The starting design was a 68-residue minibinder with two helices, directed against a DUF551 domain-containing protein from Streptomyces. It settled into no reliable position on that target. All structures and binding outcomes described here came from prediction rather than experiment.

Target sequence: MDTEAKSYPLPDGRDIGEAVDSALKASHAADLRLGRVMAVVTAAAVRDVLTDCDHDAPFDAEWVEVTETGDGSLFATGWYWSASGERTAFEDVIGDPANKVFDINEWTPHLDETNREVWQPISERLPDDSDGRAMWRINLAAAAALPLA

Starting binder sequence: MSLRDKEEEFFKEFKEVNKKYLPEYSKKYAENPGASILEILYDATKEISKEFKKRYEEMVKEYKKENK

Predicted structure:
């Protein structure tokens, strides 16, 4: 039964398999937690953009519009939707005609393929953009309600 | 290269840089779980966000000048 000497001992293959499975599950859970945190951060960023960081000011945004980039990250398009369904440009509210989604796009790319199962269920699919990329709108109240832990 | 393509490359870089501060955010959140998420993230990222915002504005301005 003894075939050849080995240079170093190895754990049982069953123990190795269990360790691989456990490590992959932990990695996936961390991806999902980051997705939940960044969805909440996105909702906070939209509020702060629209209210000039006045946390007590009312604002009327129900959805933020995003597109999937070539690498699967989300990129805010510069539009949002009111509770009445009106599609509105952030530029029209914040007064600067330059492309004003930096404060949102610093966070939305953290929503990506690794955490799609977090952001997709709180989103609605929109018609593809002119380049054929998937477009979505994310429900801001649902994002804000996601658990941080 | 379109403005959209340039913006996507820019925010891809910014995403990777922001990841350097995510461990600091996680640490501060664990120490004060009742704190506002945005206040904690702002403290952790404010200097890098200012630098990147300046770079973003310059990129957009240069693109518009080149593509008039």
């Amino acid at each position: 039964m003894d075939t050849e000497a080995k240079s170093y001992p190895l754990p049982d293959g069953r123990d190795i398999g269990e360790a691989v499975d456990s490590a992959l599950k932990a990695s996936h859970a961390a991806d999902l937690r980051l997705g939940r945190v960044m969805a909440v951060v996105t909702a906070a960023a939209v509020r702060d953009v629209l209210t000039d960081c006045d946390h007590d000011a009312p604002f009327d945004a129900e959805w933020v519009e995003v597109t999937e980039t070539g690498d699967g990250s989300l990129f805010a398009t510069g539009w949002y939707w009111s509770a009445s369904g009106e599609r509105t440009a952030f530029e029209d509210v914040i007064g600067d005609p330059a492309n004003k989604v930096f404060d949102i796009n610093e966070w939305t790319p953290h929503l990506d393929e690794t955490n799609r199962e977090v952001w997709q269920p709180i989103s609605e699919r929109l018609p593809d953009d002119s380049d054929g990329r998937a477009m979505w709108r994310i429900n801001l109240a649902a994002a804000a309600a996601l658990p941080l832990a | 290269m379109s403005l959209r393509d340039k913006e996507e490359e820019f925010f891809k870089e910014f995403k990777e840089v922001n990841k350097k501060y995510l461990p600091e955010y996680s640490k501060k959140y664990a120490e004060n779980p009742g704190a506002s998420i945005l206040e904690i993230l702002y403290d952790a990222t404010k200097e890098i966000s200012k630098e990147f915002k300046k770079r973003y504005e310059e990129m957009v301005k240069e693109y518009k000048k080149e593509n008039k």

Each mutant was made from the best design available at the time, called the template, and compared with it. Substitutions always refer to the binder.

Introducing Ser26 to Asp was predicted to raise binding. The mutant took up a defined pose, in which Asp26 on the first helix formed a salt bridge with target Arg33. Pairing a carboxylate with this positive side chain probably helped locate the binder. The mutant became the template.

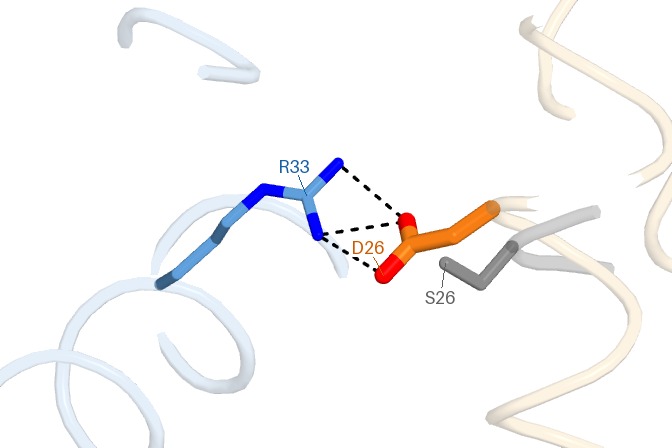
Ser26 to Asp beside target Arg33, with the old side chain in gray, the new one in orange and target residues in blue. Each close-up shows one of several predicted models, with close polar atoms joined by dashes; the description keeps to bonds found in a majority of the models.

For Lys19 to Arg, predicted binding moved in neither direction. Lys19, on the first helix, had only grazed target His110, whereas arginine packed against it, hydrogen-bonded to it and formed a salt bridge with target Asp112. The added contacts brought no evident benefit, and the template was unchanged.

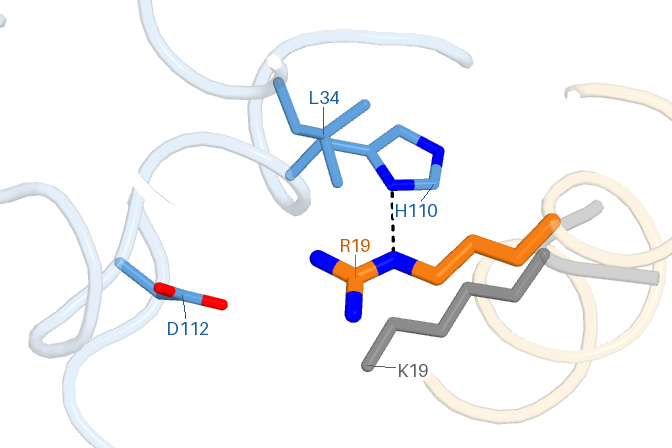
Lys19 to Arg with target Leu34, His110 and Asp112.

Asn18 to Gly, Ser49 to Pro and Tyr56 to Phe together signalled a large possible loss of affinity in the prediction. No dependable pose remained. Asn18 had brushed target Glu106, Trp107 and His110. On the second helix, Ser49 had hydrogen-bonded to target Glu106, and Tyr56 had rested on target Ala98 and Phe102. Glycine and proline both tend to destabilize helices, a plausible but unisolated cause. The mutant was discarded.

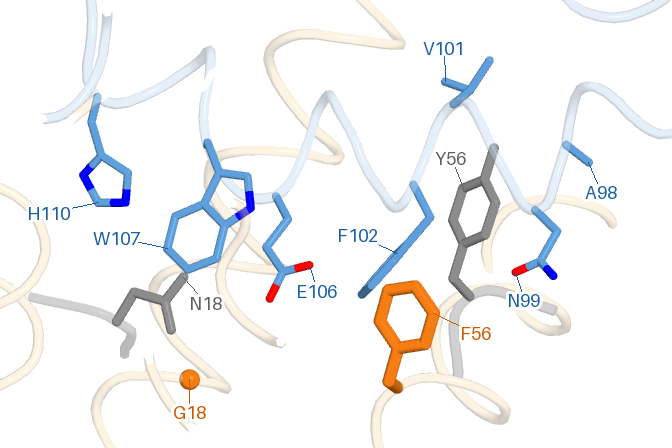
Tyr56 to Phe and Asn18 to Gly, laid onto the template's pose, with target Ala98, Phe102, Glu106, Trp107 and His110 among the residues drawn.

Modelled binding strength for Lys53 to Arg seemed level with the template. Both side chains reached from the second helix to hydrogen-bond with target Asn99, pack on Phe102 and pair with Asp103. Either long, positive residue apparently served, and lysine was retained.

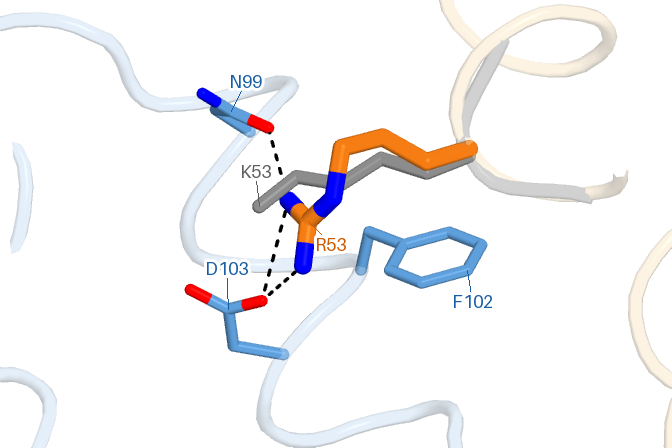
Lys53 to Arg with target Asn99, Phe102 and Asp103.

Next to the template, the Phe14 to Tyr mutant was predicted to bind better. The ring, on the first helix, still lay against target Phe102 and Glu106, and its new hydroxyl allowed a hydrogen bond to Glu106. Adding a polar partner without sacrificing packing likely explained the gain. Binder Asn18 also acquired a hydrogen bond to target His110, while the salt bridge from binder Asp26 lapsed. Tyr14 was carried forward.

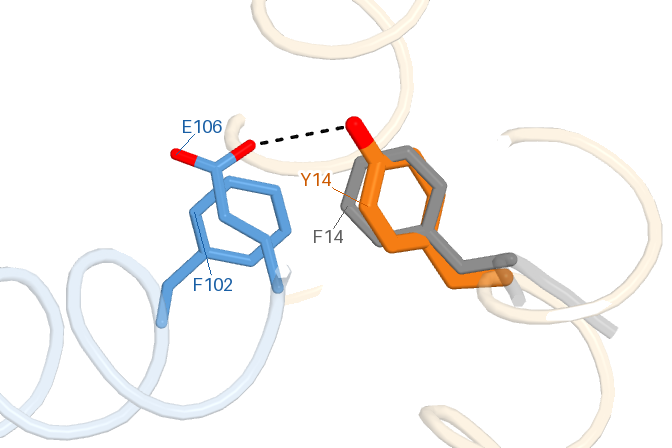
Phe14 to Tyr with target Phe102 and Glu106.

Introducing Asn18 to Leu, Lys19 to Arg and Tyr56 to His was expected to strengthen binding. Leu18 traded the hydrogen bond to target His110 for packing on Trp107 and His110. Arg19 again engaged target His110 and Asp112, His56 kept the contacts with target Ala98 and Phe102, and the Asp26 salt bridge returned. Arg19 alone had been neutral earlier, so leucine's covering of the aromatic rings may have mattered, although it was not tested separately. All three entered the template.

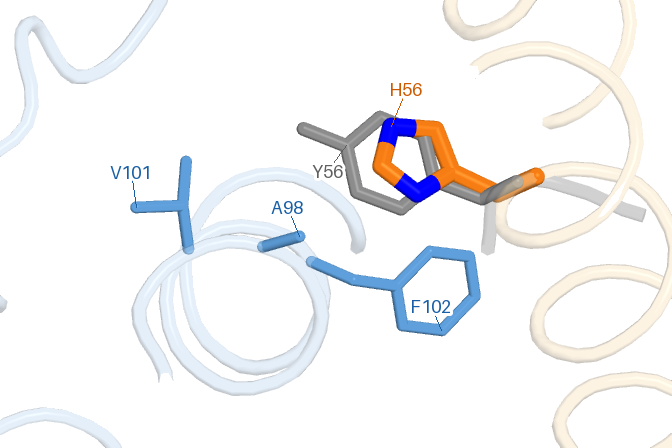
Tyr56 to His with target Ala98, Val101 and Phe102.

With Leu22 to Ile, Leu41 to Gln and Lys53 to Arg, predicted binding went sharply downward. Ile22, on the first helix, still touched target Met38, and Arg53 kept the salt bridge to target Asp103. Leu41, on the second helix, had packed on target Val41 and Trp107; glutamine left the valine and hydrogen-bonded to target Glu106. Binder Leu18 also lost touch with target Trp107. A polar amide may have suited this hydrophobic patch poorly, and none of the substitutions was kept.

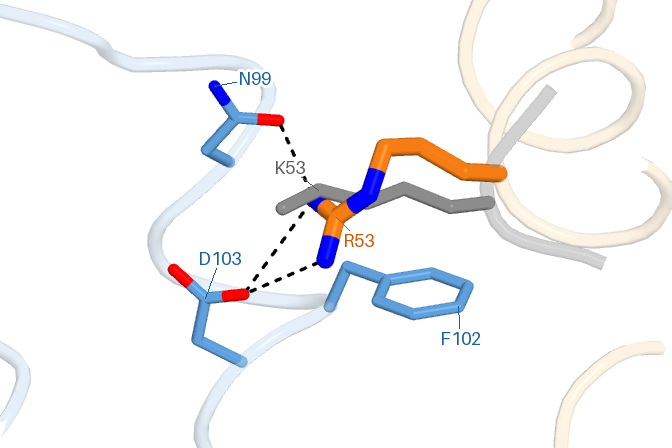
Lys53 to Arg with target Asn99, Phe102 and Asp103.

The prediction flagged Phe11 to Ala, Leu18 to Met and Leu41 to Phe as a possible large affinity loss. Phe11, on the first helix, had spanned target Phe75, Phe102 and Asn105, but alanine reached only Phe75. Met18 preserved leucine's contacts, while Phe41 shifted from target Val41 to Met38 and stayed on Trp107. Binder Leu22 lost its contact with target Met38. Removal of the ring at position 11 was a likely contributor, and the template stood.

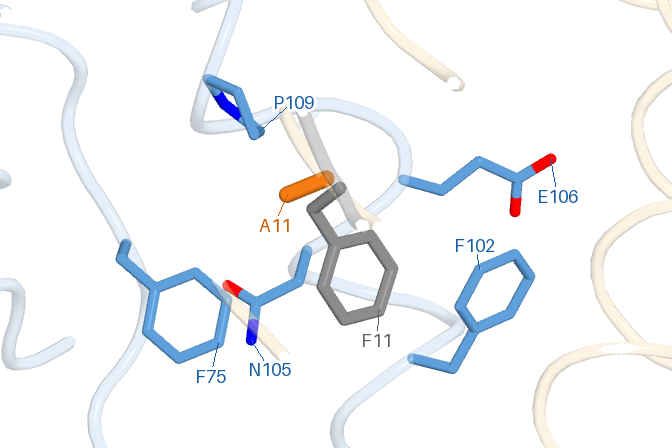
Phe11 to Ala with target Phe75, Phe102, Asn105, Glu106 and Pro109.

Binding for the Ser49 to Met mutant appeared far weaker than for the template in the model. Methionine gave up the hydrogen bond to target Glu106 and packed on target Trp107, which binder Leu18 no longer contacted. This single substitution suggested that a polar partner for Glu106 was worth more here than extra hydrophobic bulk. It was dropped.

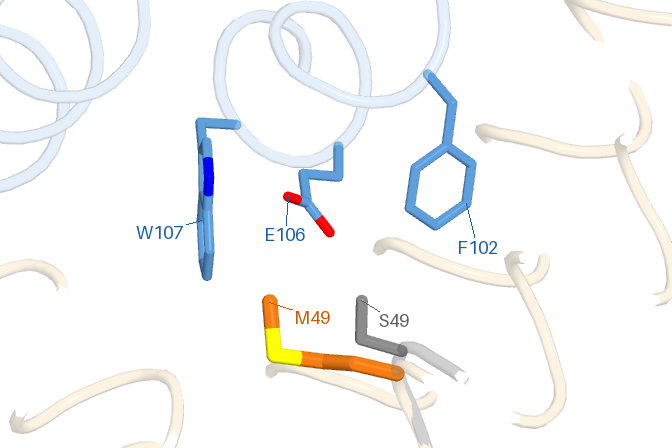
Ser49 to Met with target Phe102, Glu106 and Trp107.

Relative to the template, the mutant with Lys15 to Arg, Leu41 to Asp and Tyr42 to Pro was predicted to bind far worse. Its position on the target became uncertain. Lys15, on the first helix, had hydrogen-bonded to target Ser73 and the Pro109 backbone, packed on Pro109 and His110, and paired with Asp112. Leu41 and Tyr42 had both lain on target Trp107. A charge in that hydrophobic patch and a proline within the second helix could each have been disruptive. The mutant was set aside.

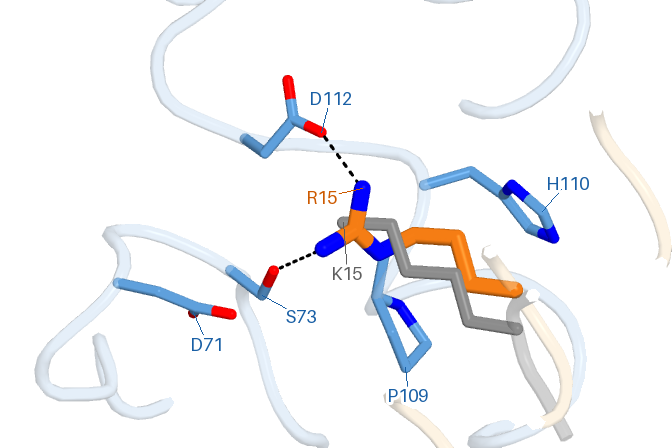
Lys15 to Arg with target Asp71, Ser73, Pro109, His110 and Asp112.

Introducing Tyr42 to Lys, His56 to Tyr and Glu57 to Lys raised predicted binding. Position 42 exchanged packing on target Trp107 for a salt bridge with target Asp48. The restored Tyr56 added target Val101 to its contacts, and Lys57, like the glutamate before it, hydrogen-bonded to target Asn99. Binder Leu38 gained contact with target Ala45, although the Asp26 salt bridge lapsed again. Added positive charge plausibly suited this acidic surface. The three were adopted together.

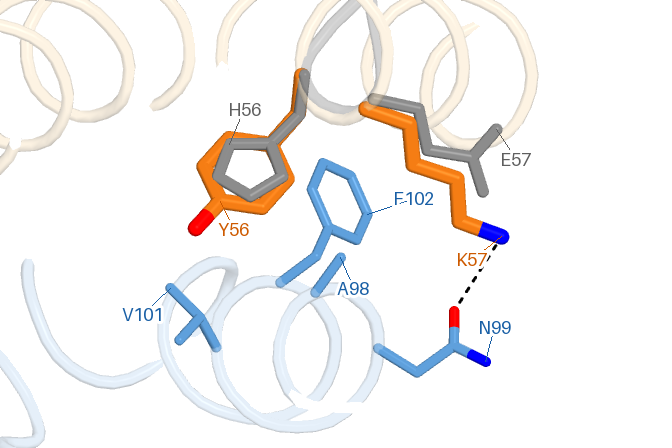
His56 to Tyr and Glu57 to Lys with target Ala98, Asn99, Val101 and Phe102.

For Lys15 to Glu, Tyr25 to Trp and Tyr56 to Trp, computed binding fell steeply. Glu15 lost lysine's hydrogen bonds and set a negative charge near target Asp112, while binder Arg19 left target His110. Trp25, on the first helix, packed on target Val37 in place of Arg33 and gave up hydrogen bonds to the backbone of target Leu148 and Ala149. Trp56 no longer touched target Ala98. Charge repulsion was the clearest of several possible causes, and the template was retained.

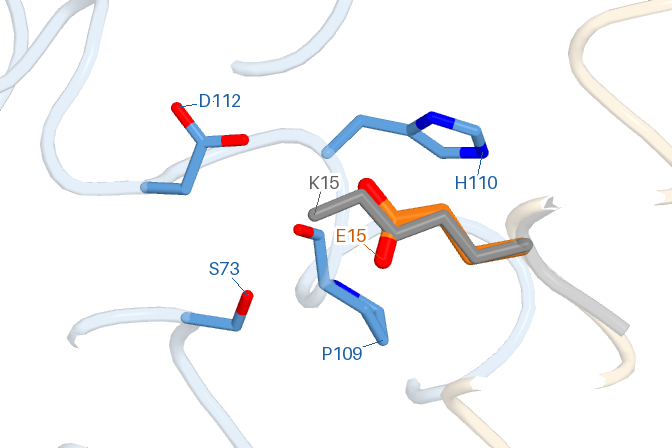
Lys15 to Glu with target Ser73, Pro109, His110 and Asp112.

Leu22 to Ile, Leu41 to Tyr and Phe52 to Val were flagged by the prediction as a possible affinity loss. Ile22 moved from target Met38 to Leu34. Tyr41 left target Val41 for Val37 and Met38 while remaining on Trp107. The smaller Val52, on the second helix, still touched target Phe102, but binder Phe10 lost that contact. The altered shapes may have loosened the hydrophobic fit, and the mutant was not pursued.

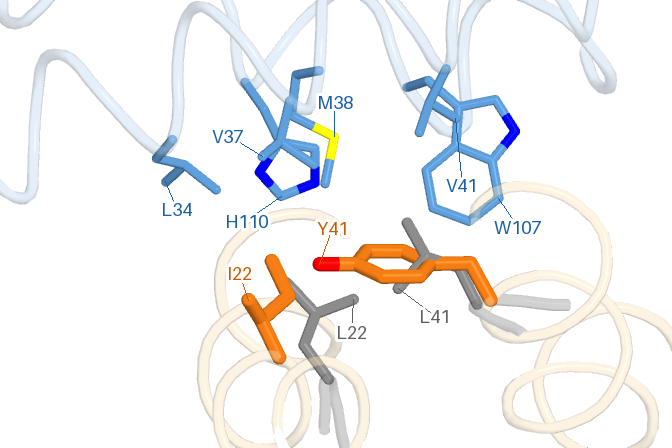
Leu41 to Tyr and Leu22 to Ile with target Leu34, Val37, Met38, Val41, Trp107 and His110.

Predicted binding strength with Leu22 to Phe, Ile37 to Pro and Ser49 to Arg seemed higher than for the template. Phe22 extended its packing from target Met38 to Leu34 and His110. Pro37 kept the contact with target Leu148, and its place near the start of the second helix probably made proline tolerable. Arg49 packed on target Trp107, as methionine had, but also replaced serine's hydrogen bond with a salt bridge to target Glu106. The Asp26 salt bridge reappeared. The individual contributions were not separated, and this mutant became the template.

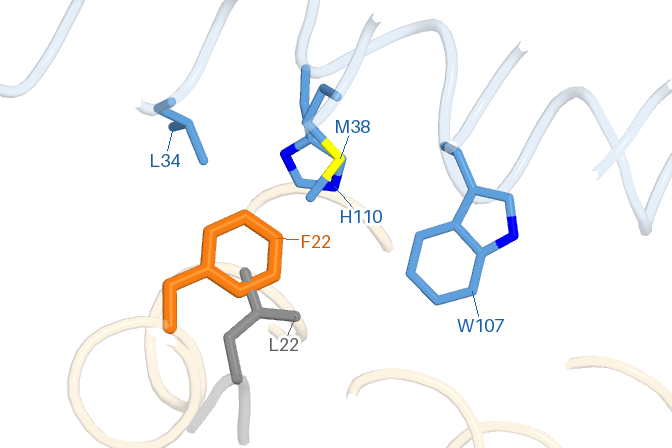
Leu22 to Phe with target Leu34, Met38, Trp107 and His110.

Compared with that template, the mutant with Tyr14 to Lys, Phe22 to Asn and Tyr56 to Trp was expected to bind much more weakly. Lys14 formed a salt bridge with target Glu106 but abandoned Phe102, and Asn22 made no lasting contact. Trp56 added packing on target Val101 and a hydrogen bond to the Ala98 backbone. These gains apparently could not offset the loss of the rings at positions 14 and 22, and the mutant was discarded.

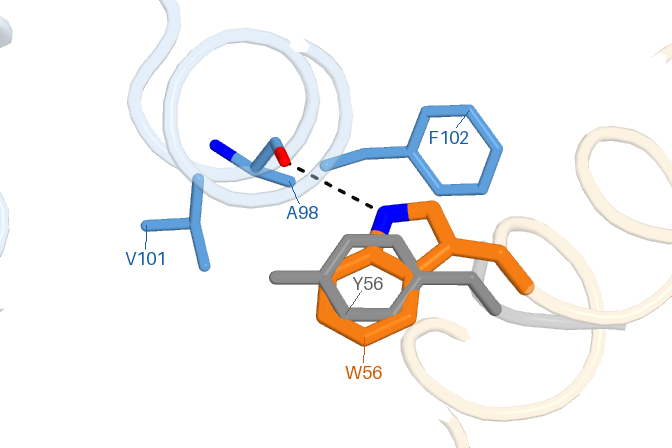
Tyr56 to Trp with target Ala98, Val101 and Phe102.

Introducing Phe11 to His, Lys15 to Arg and Leu41 to Ile was predicted to lower binding greatly. The more polar His11 kept most of phenylalanine's contacts, exchanging target Glu106 for Pro109. Arg15 retained the salt bridge to target Asp112 but lost the hydrogen bonds to Ser73 and the Pro109 backbone. Ile41 had the same partners as leucine, although binder Leu38, Phe52 and Tyr56 all lost packing. These modest changes only partly explained so large a fall, and none was kept.

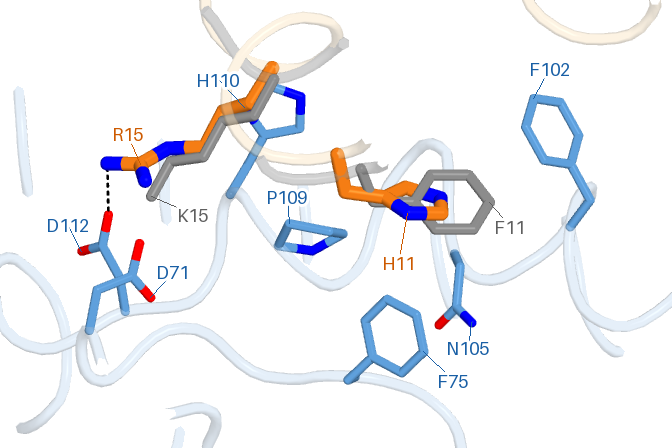
Phe11 to His and Lys15 to Arg with target Asp71, Phe75, Phe102, Asn105, Pro109, His110 and Asp112.

The best design overall was therefore the template that introduced Phe22, Pro37 and Arg49. It also carried Tyr14, Leu18, Arg19, Asp26, Lys42 and Lys57. It had a confidently modelled interface and was predicted to bind far better than the starting design.

Final binder sequence: MSLRDKEEEFFKEYKEVLRKYFPEYDKKYAENPGASPLEILKDATKEIRKEFKKRYKEMVKEYKKENK

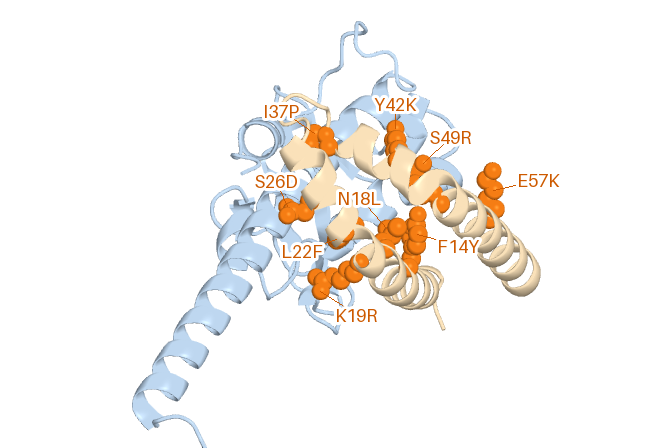
The whole final complex, with the target in pale blue, the binder in pale orange and side chains that differ from the start as orange spheres.

Overall, the predictions favored a hydrophobic center bordered by complementary charges. Aromatic binder residues at 10, 11, 14, 52 and 56 gathered around target Phe102. Binder Phe22 covered target Leu34, Met38 and His110, while Leu38 and Leu41 covered target Val41 and Trp107. Target Glu106 was best served by side chains that combined packing with a polar bond, namely Tyr14 and Arg49. At the margins, binder Lys15 and Arg19 paired with target Asp112, Lys42 with Asp48, Lys53 with Asp103, and Arg4 with Asp129 and Asp131. Acidic binder residues met the target's arginines, Asp5 and Glu8 at Arg133 and, less consistently, Asp26 at Arg33.

The predictions disfavored methionine at binder position 49. They also went against mutants that replaced Phe11, Lys15 or Leu41, put a small polar residue at 22 or tryptophan at 56, or placed glycine or proline in mid-helix, although those substitutions were only tested in combination.